Researcher: A phenylalanine stands out on one strand of our target, the tail completion protein, and a 73-residue minibinder is designed to cover it.

Target sequence: MTALSPPSFTTGLWAQQDAAQMVRDLLRKNADDPKMIVAHMPDKWHRGKPAVIVVESDGVSRTSRGFTKEIVRIRVQAKDGPAARKLITLVDAFLTTPSPQRFNIAIRPATGIIAGPDSRIGGWYASATYTVVSNRKVI

Starting binder: HHITVEEALRQFDIEPDDVEFRRRARQGDDDIELFIVGRTEDEVRVLVMVNGDMPMIAIFTPDEFALLLEEFQ

Here is the predicted structure of the unmutated complex.
Amino acid sequence: MTALSPPSFTTGLWAQQDAAQMVRDLLRKNADDPKMIVAHMPDKWHRGKPAVIVVESDGVSRTSRGFTKEIVRIRVQAKDGPAARKLITLVDAFLTTPSPQRFNIAIRPATGIIAGPDSRIGGWYASATYTVVSNRKVI
Amino acid sequence: HHITVEEALRQFDIEPDDVEFRRRARQGDDDIELFIVGRTEDEVRVLVMVNGDMPMIAIFTPDEFALLLEEFQ
């Protein structure tokens, strides 16, 4: 009964890991307030609300059998410019400082930090993107 | 290359004498180098370099690593 299971499909299947989730997990493990690290901008955020760090994928830029290269975007939203700049600077330092205990992931800056007032929802944003390489896993 | 293997090993506190295997291949548009830097019954620890950069310690099972090597020389 092998006609419905192509041989190449049933062996050596390499699954992509979720790079944005891996980055969120790294940040959450090391944050004083892990709840500020989120996958999507909260509904009805405004400058009176606590700051958030949004971590999303901007897309896979390259993939191979054993490895995926992906762009991960970090967006900080905070009450004002100094608050936004402080947070993105800490995130950038954490992500880009080499760590000998960080496995299965490599992170490099892709764009520099861009920041400004947010005329749509108030407060200030700060954003940067990172190239993230991770190994795939056989499933 | 943006970083030497020696610099990558220092980043991870790995002695050069602990490196026992080197493979290189093109995977898509990327030039990937693999160096075995640790091996147990259950894990193969591999220093990975992508385009002479982005050093990473990837952890594979021995079976995963064997499958990966089918595309390397």

How do the two meet?

Modeller: All the structures and outcomes here are computed, and none has been tested experimentally. That phenylalanine is the target's Phe67, covered by binder Ile32, Leu34, Val48, Met56, Phe60 and Leu68. The binder's fourth strand runs alongside target Phe103 to Ala106. Its acidic side chains pair with target Arg62, Arg65, Lys69 and Arg108, while its first helix reaches the target loop around Pro100.

Researcher: With the start as the running best, what does L34V/A58K/E71D do to the binder?

Modeller: It makes a far poorer predicted binder. The shorter Val34 no longer reaches target Phe67. Lys58 gains a hydrogen bond to the backbone of target Arg136, but binder Ile59 loses its bonds to target Asn104 and Lys137. Asp71 keeps the salt bridge to target Arg65. Uncovering the phenylalanine may contribute, though the edits cannot be separated.

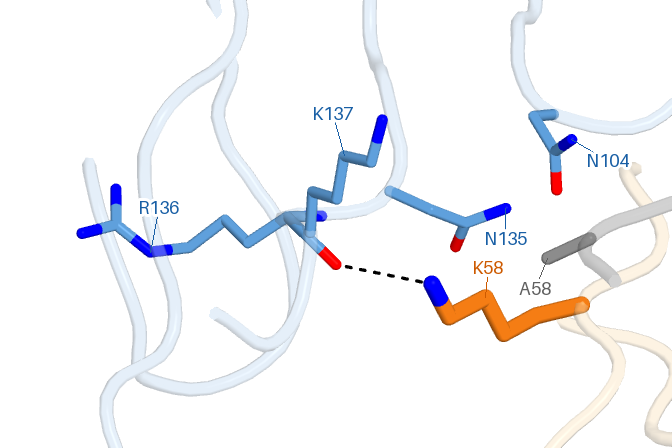
A58K near target Asn135 and Arg136, with the old side chain gray, the new one orange and target residues blue. These views use one predicted model apiece and draw its polar contacts as dashes; only those that persist from model to model count as bonds in the text.

Researcher: What about Q11N/R45L/F60I?

Modeller: This variant is far inferior by the score and has no reliable placement on the target. Binder Gln11 lay against target Pro98, Arg45 grazed target Phe103, and Phe60 spanned target Trp14, Phe67 and Asn135. Isoleucine may be a poor substitute for that broad ring.

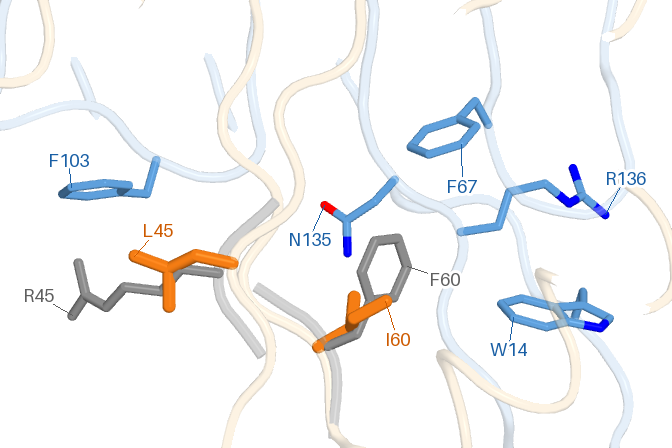
F60I and R45L with target Trp14, Phe67 and Phe103.

Researcher: And Q11Y/F12Q/R45Q, mostly in the first helix?

Modeller: That is computed to be unfavorable. Tyr11 still meets target Pro98, but Gln12 only skims the loop where phenylalanine rested on target Pro100, and Gln45 has no lasting contact. Losing a ring against proline could matter.

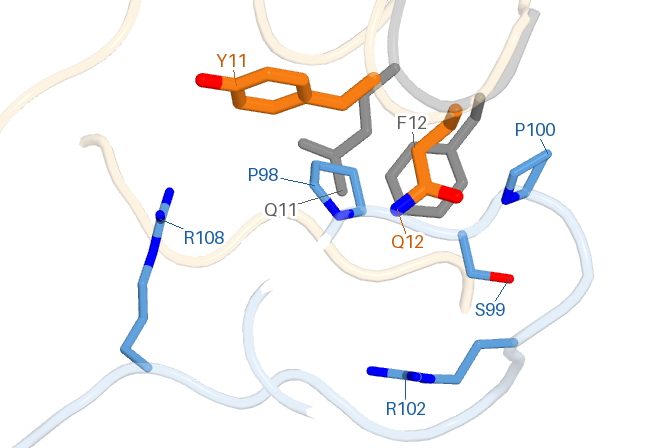
Q11Y and F12Q beside target Pro98 and Pro100.

Researcher: How does Q27P/R45M/M54L fare?

Modeller: It is a much poorer predicted binder, and its position on the target is uncertain. Binder Gln27 had hydrogen-bonded to target Ser64, and Met54 lay across target Ala106, Arg108, Thr131 and Val133. Proline lacks a backbone NH and may disrupt the binder's first strand.

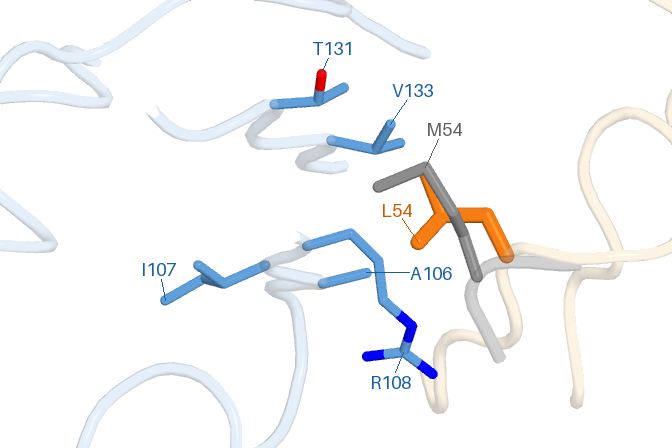
M54L among target Ala106, Arg108, Thr131 and Val133.

Researcher: Next is F12V/A58L/L67I.

Modeller: The score puts it far below the running best, with no dependable binding geometry. Originally, binder Phe12 met target Pro100, Ala58 met target Asn135, and the backbone of Leu67 bonded to target Arg65. Leucine might crowd the spot alanine occupied, but that is a guess.

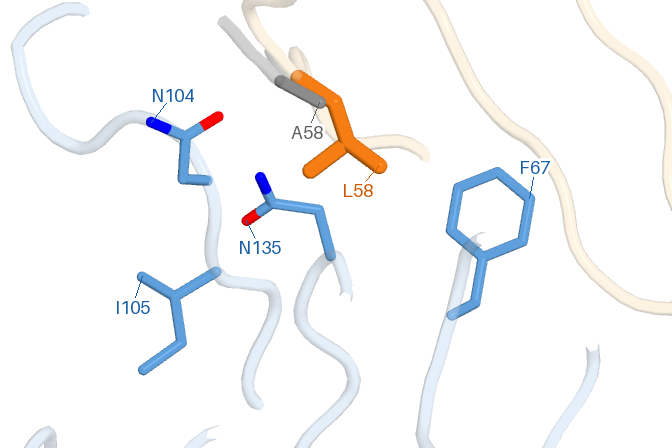
A58L near target Asn104 and Asn135.

Researcher: What happens with F12M/I32H/E71D?

Modeller: It is about level by the score, so the start stays. Met12 only brushes target Pro100, but binder Asp13 now touches that proline. His32 still lies on target Phe67, and Asp71 retains the salt bridge to target Arg65. The ring at binder position 12 seems dispensable in this combination.

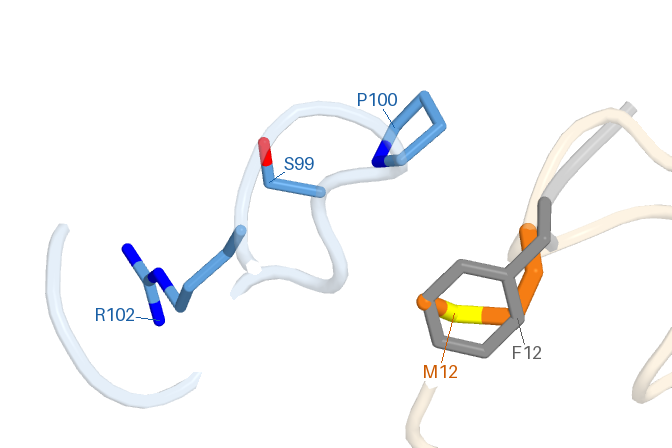
F12M beside target Ser99, Pro100 and Arg102.

Researcher: And the aromatic set F12W/D53Y/E71Y?

Modeller: It is computed to be strongly unfavorable, and no trustworthy complex emerges. Besides enlarging the ring that met target Pro100, it removes the acids paired with target Arg108 and Arg65. Tyrosine cannot supply their charge, which may explain the loss.

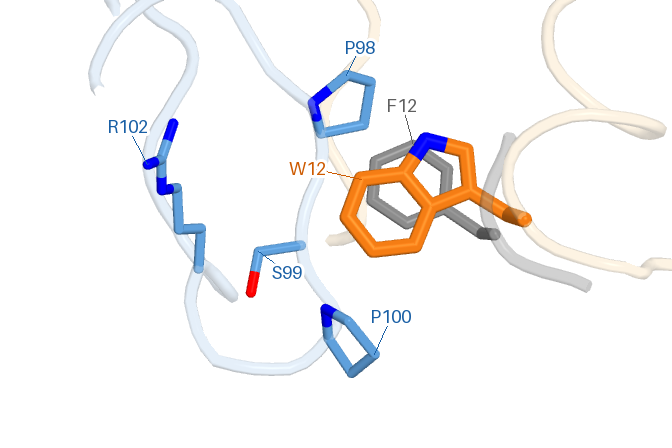
F12W near target Pro100 and Arg102.

Researcher: What does I57R/E70R/E71N give?

Modeller: A far poorer predicted binder. Arg57 keeps isoleucine's contacts with target Phe103 and Asn104 and adds a hydrogen bond to the backbone of target Pro100, which binder Phe12 no longer touches. Positions 70 and 71 in the binder's second helix both lose their salt bridges to target Arg65. Swapping acids for arginine and an amide probably suits this basic surface badly.

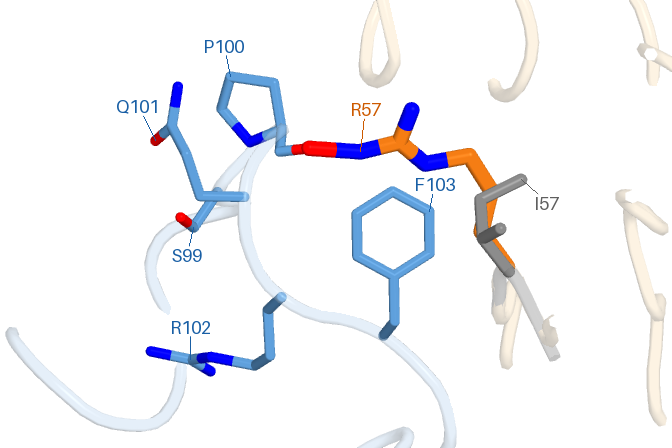
I57R with target Pro100 and Phe103.

Researcher: How about D29S/L34H/P55N?

Modeller: That is greatly inferior by the score, and the binder cannot be placed with confidence. Binder Asp29 had paired with target Arg62, Leu34 had covered target Phe67, and Pro55 hardly reached target Ala106. Lost charge or a more polar cover for the phenylalanine could be responsible.

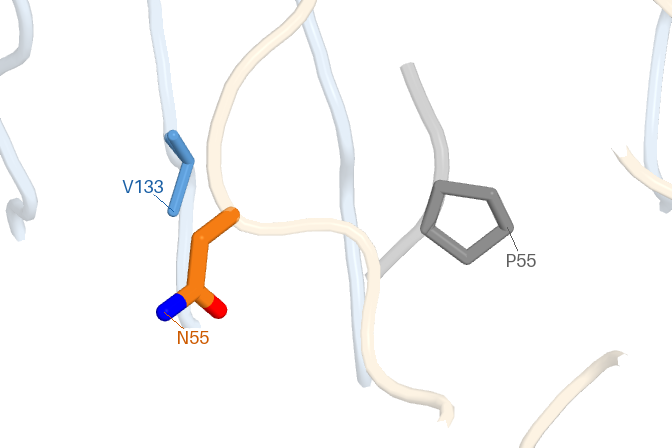
P55N near target Val133, with the variant overlaid on the earlier design's pose.

Researcher: Then F12Y/L34R/R45H?

Modeller: Predicted binding is much poorer, with no convincing arrangement of the chains. Tyr12 keeps a ring at the position that met target Pro100, and His45 replaces a residue with only marginal contact. Arg34 puts a charge where leucine covered target Phe67, making it a plausible suspect.

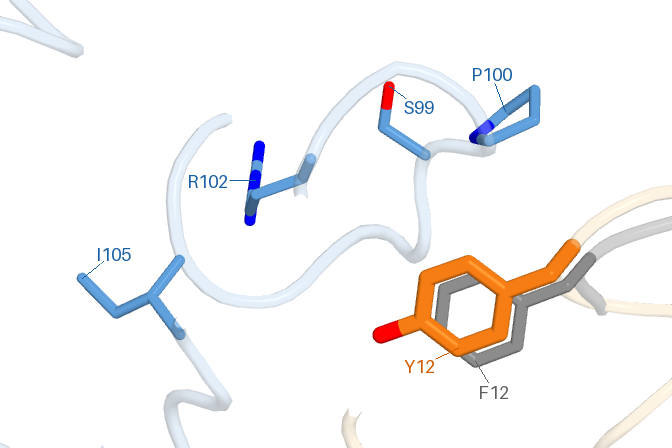
F12Y beside target Pro100 and Arg102.

Researcher: What comes of F12W/A58G/E64D?

Modeller: It is inferior by the score. Trp12 adds contact with target Phe103 and a hydrogen bond to the backbone of target Arg102. However, Gly58 scarcely reaches target Asn135, and the shorter Asp64 loses both target Trp14 and the bond to target Val138. Binder Glu70 also releases target Arg65. The gains at the loop apparently fail to offset these losses.

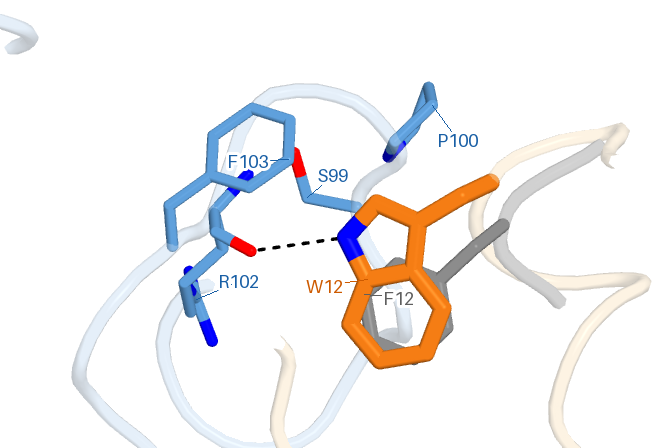
F12W with target Pro100, Arg102 and Phe103.

Researcher: And Q27F/I57T/E71Q?

Modeller: The combination is computed to be unfavorable. Phe27 touches target Ser64 without glutamine's hydrogen bond. Thr57 gains a backbone bond to target Arg102, but both it and binder Ile59 lose target Phe103. Gln71 stays against target Arg65 without a salt bridge. Less hydrophobic contact and less charge pairing may both count.

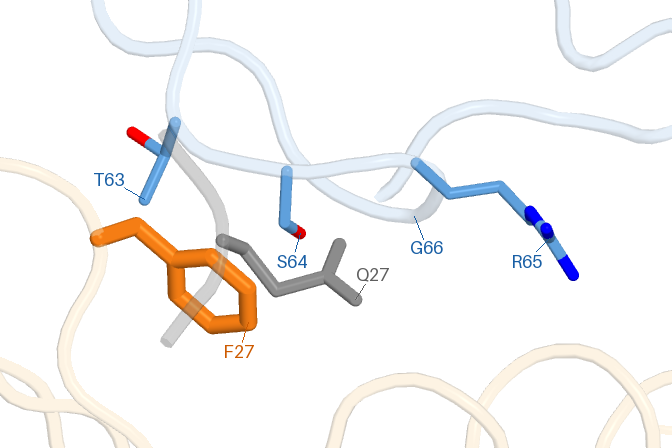
Q27F beside target Ser64 and Arg65.

Researcher: Where does D30E/M56N/E64K land?

Modeller: It is far inferior by the score, and its docking is unresolved. Binder Met56 had filled a patch including target Phe67, Ile105, Ala106 and Val133, which a small polar asparagine probably covers poorly. Lys64 reverses a charge that sat near target Trp14 and Val138, while Glu30 keeps the charge that paired with target Lys69.

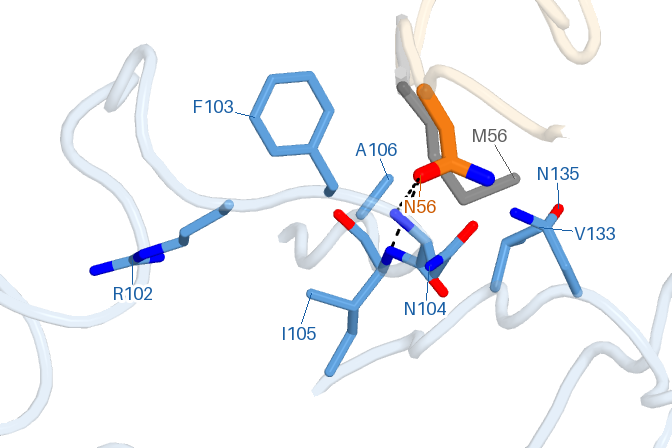
M56N among target Ile105, Ala106 and Val133.

Researcher: What about D30E/A58V/L67D?

Modeller: This is a better predicted binder and becomes the running best. Binder Leu67 offered only a backbone bond to target Arg65; Asp67 adds a salt bridge there and a hydrogen bond to target Trp14. An acid between an arginine and an indole NH makes chemical sense, though no variant isolates it. Glu30 keeps target Lys69 and reaches Arg62, and Val58 stays on target Asn135. Binder Ile59 loses backbone bonds and Phe60 leaves target Phe67, so those contacts seem expendable.

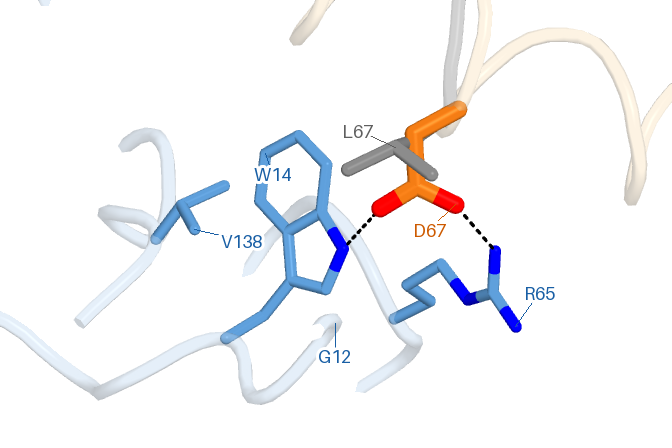
L67D with target Trp14 and Arg65.

Researcher: On that background, how is M56F/F60Y/E71D?

Modeller: It is superior by the score, and all three edits carry forward. Phe56 keeps methionine's contacts and extends to target Arg102, so the ring may fill that largely hydrophobic patch more fully. Tyr60 still rests against target Trp14, and Asp71 preserves the salt bridge to target Arg65.

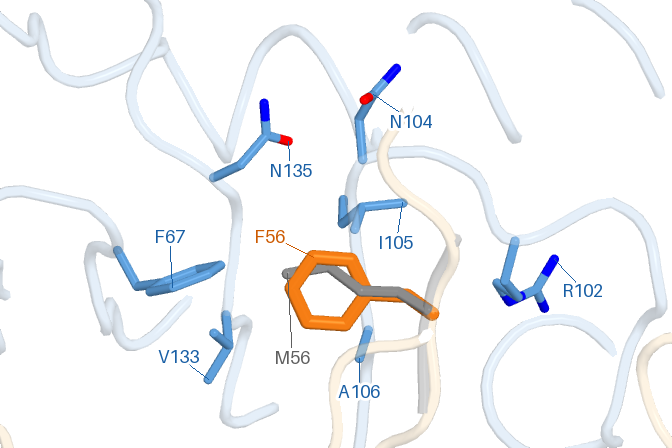
M56F with target Phe67, Arg102, Ile105 and Val133.

Researcher: And R45K/V58W/Y60F?

Modeller: It is computed to be highly unfavorable, with no credible placement. Binder Arg45 had come to rest on target Phe103, and Val58 on target Asn135. Phe60 merely restores the starting residue by target Trp14, so suspicion falls on the bulk of Trp58 or the loss of the arginine.

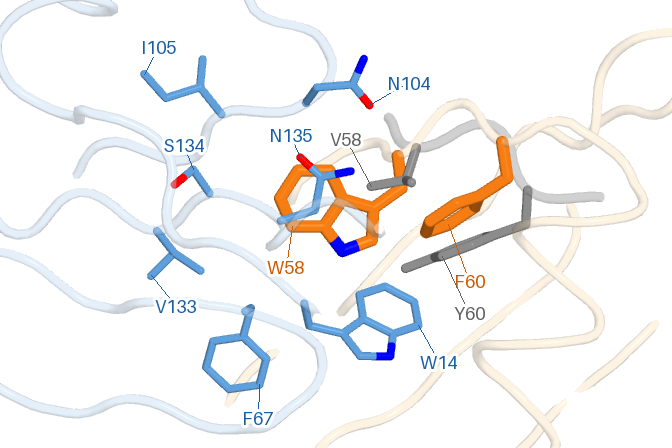
V58W and Y60F near target Asn135 and Trp14.

Researcher: What does Q27I/E30D/V50Y do?

Modeller: It gives a better predicted binder, which takes over as the running best. Tyr50 keeps valine's contact with target Val133 and also reaches Lys69. The restored Asp30 forms salt bridges with target Arg62 as well as Lys69. Ile27 touches target Ser64 without a hydrogen bond, suggesting that bond is optional. The longer ring and the added charge pairing could each help.

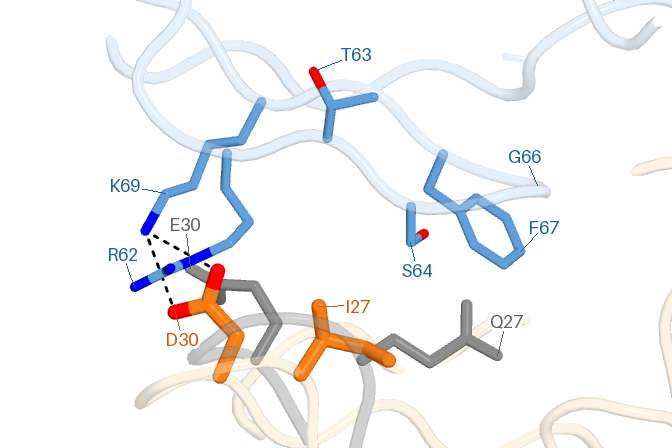
Q27I and E30D with target Arg62, Ser64 and Lys69.

Researcher: How does I27L/I57F/D71N compare?

Modeller: By the score it is far inferior. Leu27 and Phe57 keep their predecessors' contacts, but Asn71 cannot form the salt bridge to target Arg65, and binder Asp67 loses its backbone bond to that arginine. This fits the other variants lacking an acid at position 71, although the isoleucines may matter in ways the contacts do not show.

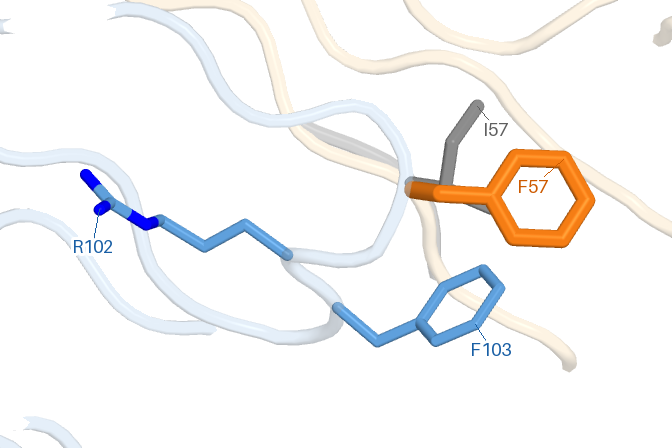
I57F beside target Arg102 and Phe103.

Researcher: And I27N/I32T/L68E?

Modeller: That is a much poorer predicted binder. Asn27 and Thr32 still touch target Ser64 and Phe67, respectively, but Glu68 only grazes target Trp14, where leucine sat firmly. The binder's first helix also loses contacts with target Ser99 and Arg102. A new salt bridge from binder Glu64 to target Lys137 apparently cannot repay the lost hydrophobic surface.

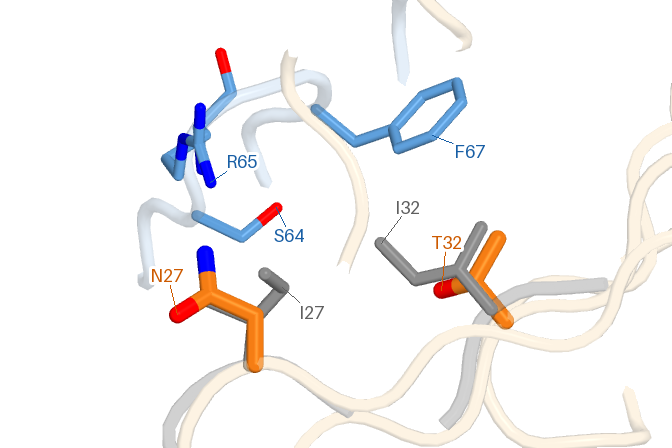
I27N and I32T near target Ser64 and Phe67, with the old binder overlaid on the new pose.

Researcher: Which design is best overall?

Modeller: The one carrying Q27I/V50Y/M56F/A58V/F60Y/L67D/E71D, with position 30 back at aspartate. It is a far better predicted binder than the start, and its interface is modelled with confidence.

Final binder: HHITVEEALRQFDIEPDDVEFRRRARIGDDDIELFIVGRTEDEVRVLVMYNGDMPFIVIYTPDEFADLLEDFQ

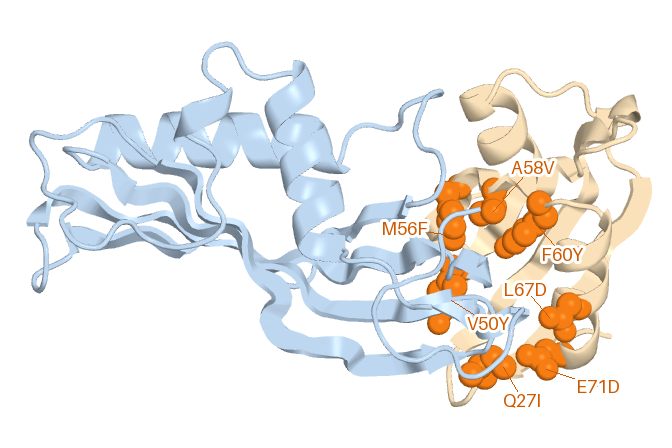
The final complex, with the target pale blue, the binder pale orange and side chains that differ from the start as orange spheres.

Researcher: So what does this target want from a binder?

Modeller: The predictions favor a hydrophobic center bordered by acids, with the caution that every edit came in combination. Binder Ile32, Leu34, Val48 and Phe56 cover target Phe67, while Met54 and Tyr50 extend the cover over target Val133. Binder Ile57 pairs its backbone with target Asn104 and joins Ile59 and Arg45 against target Phe103. Target Trp14 suits an aromatic at binder position 60 and leucine at 68, and target Asn135 suits alanine or valine at 58.

Around the edge, the favored acids are binder Asp30 for target Arg62 and Lys69, Asp53 for target Arg108, and Asp67 and Asp71 for target Arg65. The predictions argue against removing those charges, putting polar side chains at binder positions 34, 56 or 68, and using glycine or a large residue at 58. Replacements of binder Arg45 or Ile57 also appear only in poorer predicted binders.